The target is a nuclear transport factor 2 family protein from Streptomyces. Its modelled binding site, approached here by a 116-residue nanobody (VHH), spans helices and neighbouring loops and mixes hydrophobic with polar side chains.

Target sequence: MTSQQFTEQDARQTEKNKETVRAFIDALNRQDIAGLDALLTDDATWTVCARDIPGAGTHEKKAVLERILPTMLEIFVPGEPKTVITRLIAEGDMVSAEAVSHGRLVHGAVYNNQYSHVYQIRGNRIVSIREYTDTDYAGKIMAGAIAAGHTLDLG

Starting nanobody: QLQLVESGGGLVQAGGSLRLSCTASGSIYTAGWFRQGPGKEREFVAYINLEKDKTYYADSVKGRFTISRDNAKNTLYLQMNSLKSEDTAVYYCAARPTREFQPYVWGKGTRVTVSS

Folding the sequences together gives this model.
């Protein structure tokens, strides 16, 4: 394999990795659990990189799909939230995504957060998601939801 | 597949009342009423989680509208009292059949016109 062929193969693989992340966000926005399941490895983890908000820490694929995501849908107006990728950077098996999320909560608040997600890709599937966000804002939104009578089973 | 059919829309005088129905072909876990006025975006009206028995309302309808259910008929209701001209809209029912992460199913809507 020549140096040129190796560089072109790496660039092609990083573009495929970006497409995997785009497909994942699209499936999330469509509430397509089968699509999400197919795009995650069996051992995939989603880590909310925070200390002190509900849902902080590392969650296994089953917990994400069967508990965490359904819990979040209960507090949003149907069809919301929507997450839009604003930037993708890829190198090796890693993709960094900047994204914004917008949605109305059923009790009347508006959710308007910004994210940095770091994805690790293995065999065109996601093996790891590390989520960084405005945790002070997220914490206030979650406290408002609890005060409005929601149970946030995120742990 | 869950199907939702709204009914009960019509013409009503301001200050009057109307009850909308949403009949479901299967189980409902969460449901809501939405409306879209002329030239406006669809807006939230009322929401119910049937398992947790919790309801929420948009500020514009609090105290005037009530969401409820009749389990025997598998039907959700929206009681609309003290109607105003700004309540004129097509009203939609939306529901999820289970807690699973899945899109809401939407009805086709029923039109409410509030005349002054």
């Amino acid at each position: 394999m020549t140096s040129q062929q190796f560089t072109e193969q790496d660039a092609r693989q990083t573009e495929k990795n970006k497409e995997t992340v785009r497909a994942f966000i699209d499936a999330l926005n469509r509430q397509d659990i089968a699509g999400l399941d197919a795009l995650l490895t069996d051992d995939a983890t989603w880590t909310v990189c925070a200390r002190d908000i509900p849902g902080a820490g590392t969650h296994e694929k089953k917990a994400v799909l069967e508990r965490i995501l359904p819990t979040m849908l209960e507090i949003f107006v149907p069809g919301e939230p929507k997450t839009v990728i604003t930037r993708l950077i890829a190198e090796g098996d890693m993709v960094s995504a900047e994204a914004v999320s917008h949605g109305r909560l059923v009790h009347g608040a508006v959710y308007n957060n910004q994210y940095s997600h770091v994805y690790q890709i293995r065999g065109n599937r996601i093996v790891s998601i590390r989520e960084y966000t405005d945790t002070d804002y997220a914490g206030k939104i979650m406290a408002g939801a609890i005060a409005a009578g929601h149970t946030l089973d995120l742990g | 597949q869950l199907q939702l059919v709204e009914s009960g829309g019509g013409l009503v005088q301001a200050g009057g009342s109307l009850r909308l129905s949403c009949t479901a072909s299967g189980s409902i876990y969460t449901a809501g009423w939405f409306r879209q006025g002329p030239g406006k975006e669809r807006e939230f009206v009322a929401y119910i989680n049937l398992e947790k028995d919790k309801t929420y309302y948009a500020d514009s309808v609090k105290g005037r509208f009530t969401i409820s259910r009749d389990n025997a008929k598998n039907t959700l209701y929206l009681q609309m009292n003290s109607l105003k001209s700004e309540d004129t809209a097509v009203y939609y029912c939306a529901a999820r059949p289970t807690r699973e992460f899945q899109p809401y199913v939407w009805g086709k809507g029923t039109r409410v016109t509030v005349s002054s």

All structures and binding outcomes here are computed predictions, not assay measurements. Residues are numbered sequentially along each chain, not by an antibody scheme.

In the starting model, binder Phe101 lies against a leucine-rich helical patch, while binder Phe34, Phe44 and Tyr56 cover target loops. Each mutant is built on, and compared with, the incumbent, meaning the best design so far.

## Mutant 1: P97A

P97A replaces a proline in the binder's third complementarity-determining region (CDR3) that has no consistent target contact. Predicted affinity is lower, and the starting design stays. The mutant cannot be placed reliably on the target, possibly because proline's rigid ring helps shape the loop.

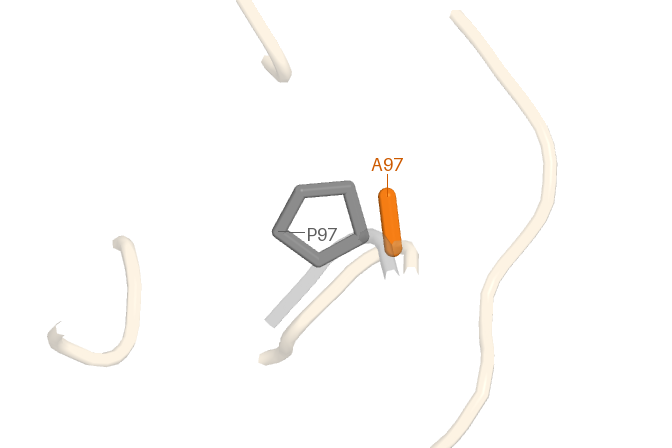
Close-up of P97A, with the old side chain gray and the new one orange; target residues, blue in close-ups, are too distant to appear here. In every panel, a dashed line is a polar contact in that particular model; the text goes by what most predictions agree on, which may be fewer bonds.

## Mutant 2: Y104F

Binder Tyr104, at the end of CDR3, rests against target Pro78, and Y104F removes its hydroxyl. The modelled interface deteriorates sharply, leaving no dependable pose, so tyrosine stays. The ring is preserved, which suggests a polar or structural role for the hydroxyl that the target contacts do not reveal.

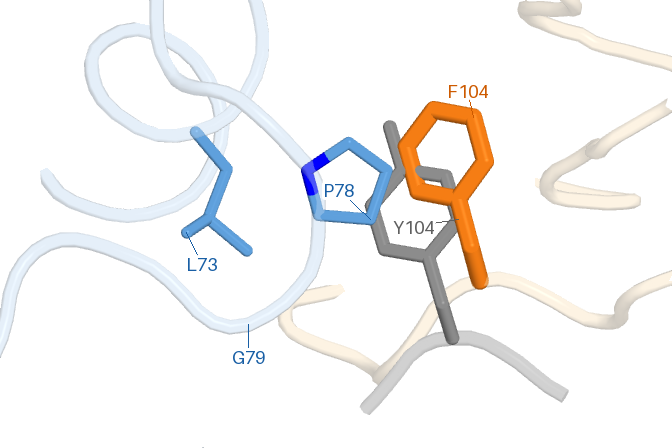
Y104F beside target Leu73, Pro78 and Gly79.

## Mutant 3: R99K

R99K changes a CDR3 arginine that touches target Pro70, hydrogen-bonds to Thr71 and the Glu66 backbone, and forms a salt bridge with Glu74. Predicted affinity is far lower, and arginine is retained. The mutant's placement is uncertain. Lysine keeps the charge but probably cannot match the reach and multiple hydrogen-bond donors of the guanidinium group.

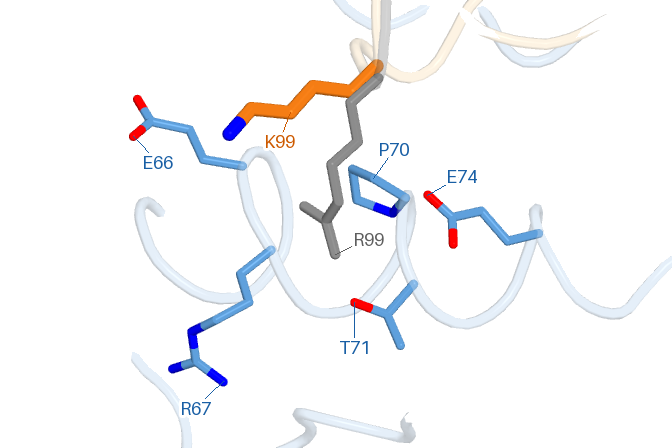
R99K with target Glu66, Arg67, Pro70, Thr71 and Glu74.

## Mutant 4: N49H

Binder Asn49, in CDR2, only grazes target Glu74, and N49H replaces its amide with an imidazole. The modelled interface improves, making this mutant the incumbent. His49 both lies against Glu74 and hydrogen-bonds to it, likely because its slightly longer side chain brings a donor within range.

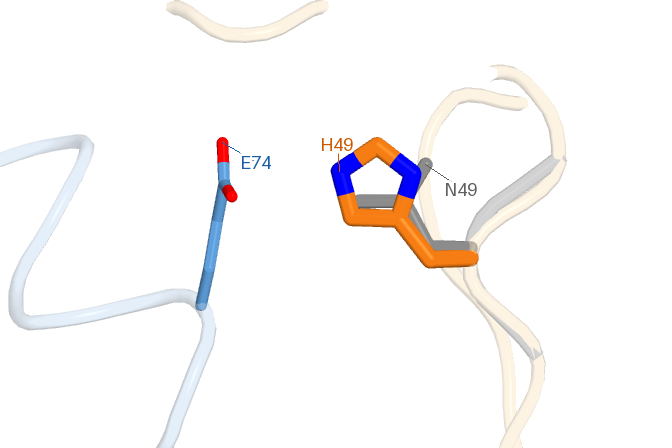
N49H next to target Glu74.

## Mutant 5: R99W

R99W puts tryptophan in place of binder Arg99, which engages target Glu66, Pro70, Thr71 and Glu74. The result is a much lower predicted affinity, and the N49H design stands. No trustworthy pose emerges. A rigid, neutral indole cannot form the salt bridge and presumably fits this polar stretch of helix poorly.

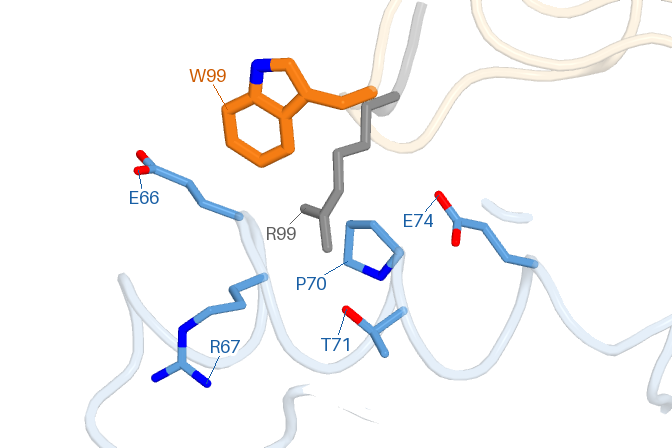
R99W with target Glu66, Arg67, Pro70, Thr71 and Glu74.

## Mutant 6: Q102S

Q102S shortens binder Gln102, a CDR3 residue in marginal contact with target Gln31 and Leu73. The modelled interface deteriorates severely, and the mutation is dropped. The complex is no longer predicted with confidence. Such faint contacts do not explain the loss, although glutamine may support the loop around binder Phe101.

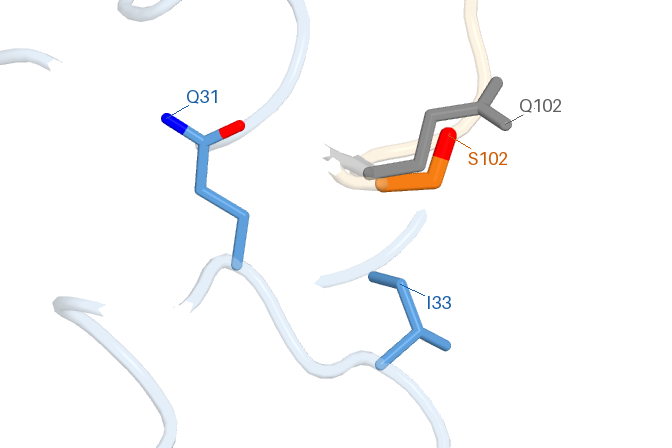
Q102S near target Gln31 and Ile33.

## Mutant 7: H49Y

H49Y exchanges binder His49, now hydrogen-bonded to target Glu74, for tyrosine. Predicted affinity falls steeply, so histidine remains. With no reliable pose to inspect, one plausible reason is that tyrosine's larger ring and more distant donor do not fit where histidine does.

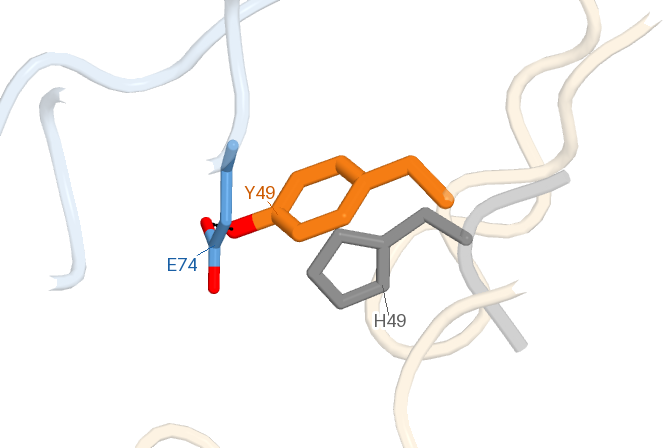
H49Y next to target Glu74.

## Mutant 8: E100G

In the incumbent, binder Glu100 of CDR3 leans on target Ile33, and E100G removes its side chain. A large deterioration of the modelled interface follows, and the incumbent holds. The binder's position becomes doubtful, perhaps because glycine loosens the backbone between its Arg99 and Phe101.

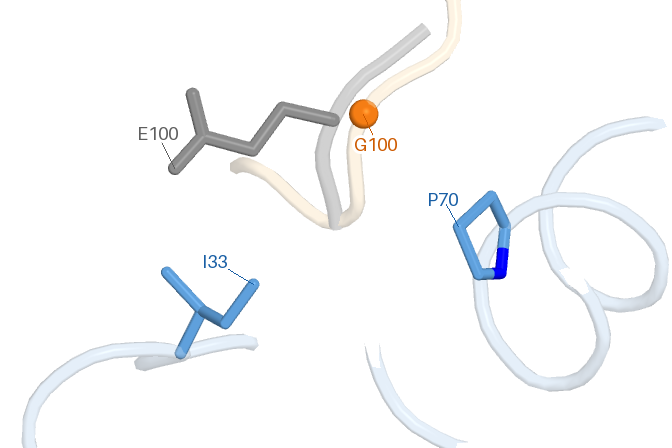
E100G with target Ile33 and Pro70.

## Mutant 9: E100A

E100A trims the same binder glutamate, which contacts target Ile33, to a methyl group. Predicted affinity is essentially unchanged, and the mutation is not adopted. Ala100 merely brushes target Pro70. The charge and the Ile33 contact thus appear dispensable, which supports backbone flexibility as glycine's problem.

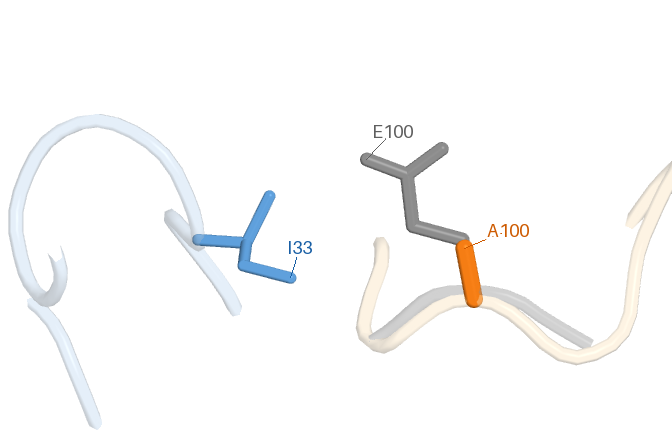
E100A beside target Ile33.

## Mutant 10: R96Y

Binder Arg96, near the start of CDR3, sits against target Leu73, and R96Y makes it aromatic. The modelled interface deteriorates greatly, so arginine stays. Yet Tyr96 touches target Leu73 and Pro78 and hydrogen-bonds to Gln31 and the Gly79 backbone. These added contacts do not explain the outcome; arginine's charge or flexibility may matter to the loop's conformation.

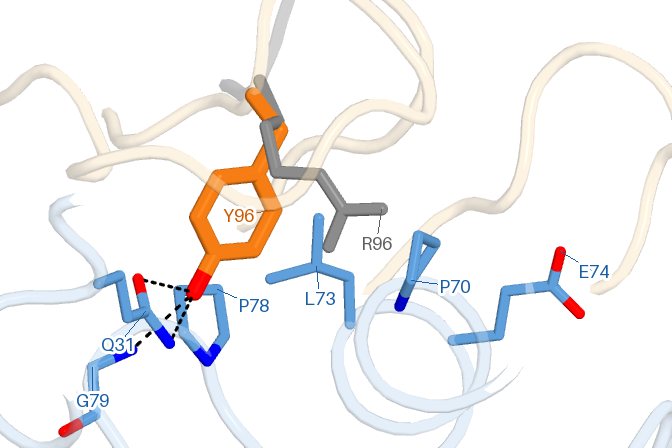
R96Y among target Gln31, Pro70, Leu73, Glu74, Pro78 and Gly79.

## Mutant 11: L50V

L50V substitutes a smaller, β-branched residue for binder Leu50, a CDR2 position with no persistent target contact. Predicted affinity is higher, and N49H/L50V becomes the incumbent. Val50 has no persistent contact either, so the benefit is presumably indirect, perhaps through the positioning of binder His49 and Lys52.

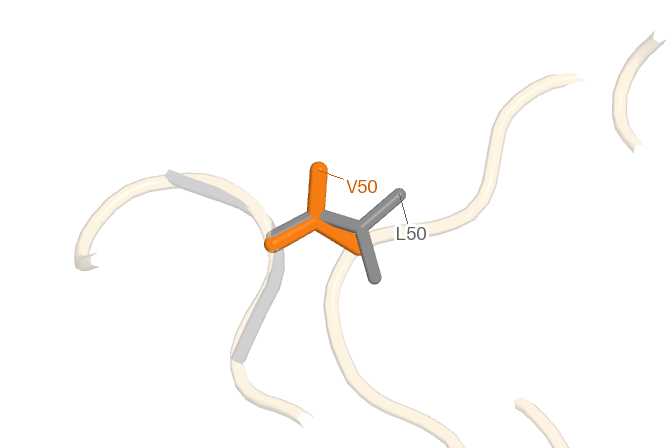
L50V, with no target residue near enough to draw.

## Mutant 12: A31M

A31M lengthens binder Ala31, which lies near the end of CDR1 and does not steadily touch the target. The mutant has a far lower predicted affinity and is set aside. Met31 gains no stable contact itself. Elsewhere, binder Phe101 picks up target Ile33, while binder Tyr47 and Tyr56 lose their hydrogen bonds to the backbones of target Glu74 and Ala148, respectively. The extra bulk may displace neighbouring parts of the binding face.

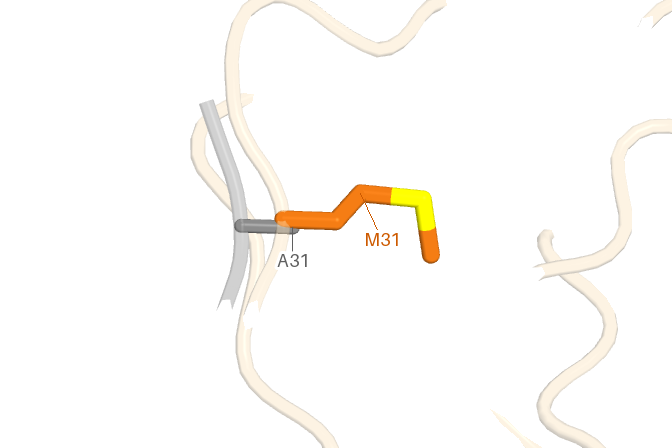
A31M, with no target residue within drawing range.

## Mutant 13: K52R

Binder Lys52, in CDR2, forms a salt bridge with target Glu74, and K52R preserves its charge. The modelled interface neither improves nor deteriorates appreciably, so lysine is kept. Arg52 maintains the bridge and also reaches target Thr151, suggesting that either cation serves and that the extra contact adds little.

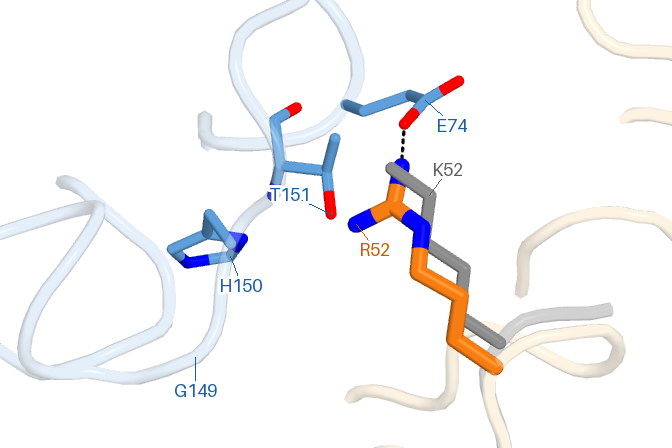
K52R with target Glu74, Gly149, His150 and Thr151.

## Mutant 14: R96F

R96F places phenylalanine where binder Arg96 meets target Leu73. Predicted affinity is much lower, leaving the incumbent in place. This mutant yields no credible pose. Together with R96Y, it suggests that the position tolerates a neutral aromatic ring poorly, with or without a hydroxyl.

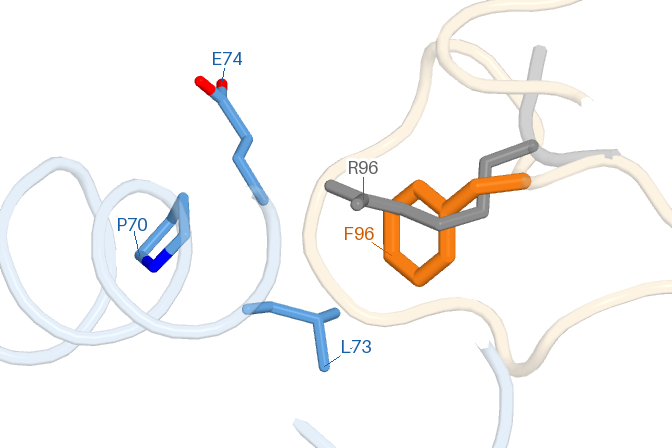
R96F laid onto the incumbent's pose, with target Pro70, Leu73 and Glu74.

## Mutant 15: A94I

A94I enlarges binder Ala94, which sits at the base of CDR3 without a lasting target contact. The modelled interface improves, and the mutation is carried forward. Ile94 meets target Pro78, and binder Phe44 now does too. The branched hydrocarbon probably fills spare room beside the nonpolar proline ring.

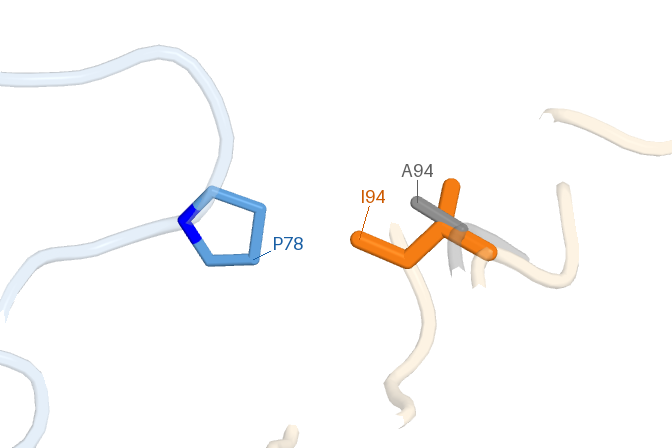
A94I beside target Pro78.

## The resulting design

The best design overall is N49H/L50V/A94I. Its predicted affinity is far higher than that of the starting nanobody, and its interface is modelled with confidence.

Final nanobody: QLQLVESGGGLVQAGGSLRLSCTASGSIYTAGWFRQGPGKEREFVAYIHVEKDKTYYADSVKGRFTISRDNAKNTLYLQMNSLKSEDTAVYYCIARPTREFQPYVWGKGTRVTVSS

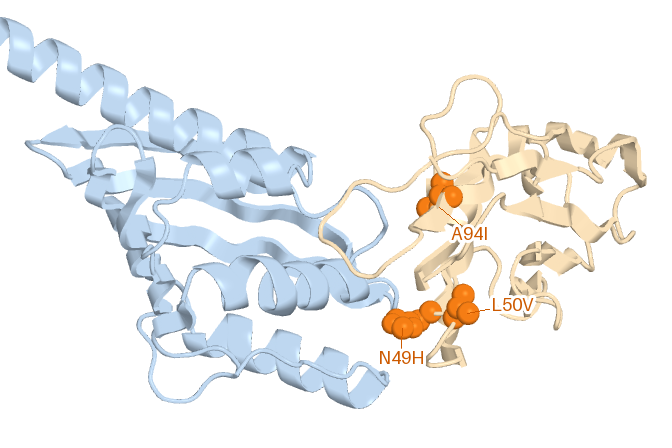
The whole final complex, with the target pale blue, the binder pale orange and side chains that differ from the start as orange spheres.

## What the predictions favor

The predictions favor surrounding target Glu74 with hydrogen-bond donors and positive charge. Binder Tyr29 and His49 hydrogen-bond to it, Tyr47 engages its backbone, and either lysine or arginine at position 52 supplies a salt bridge. At binder position 49, histidine outperforms both asparagine and tyrosine. Position 99 favors arginine over lysine or tryptophan, although its only steady contact in the final model is a hydrogen bond to target Thr71.

The nonpolar patches are matched by hydrophobic side chains. Binder Phe101 covers target Leu28, Leu36, Leu69, Pro70 and Leu73, and binder Tyr56 lies on target Val106, His107 and His150, though neither binder position is tested by mutation. Binder Phe34, Phe44, Tyr47, Ile94 and Tyr104 enclose target Pro78, with isoleucine preferred to alanine at 94.

Elsewhere in the binder, the predictions favor valine over leucine at 50 and the retention of Arg96, Pro97, Gln102 and the Tyr104 hydroxyl. They disfavor methionine at 31, glycine at 100, and tyrosine or phenylalanine at 96, even where the new side chain makes more contacts.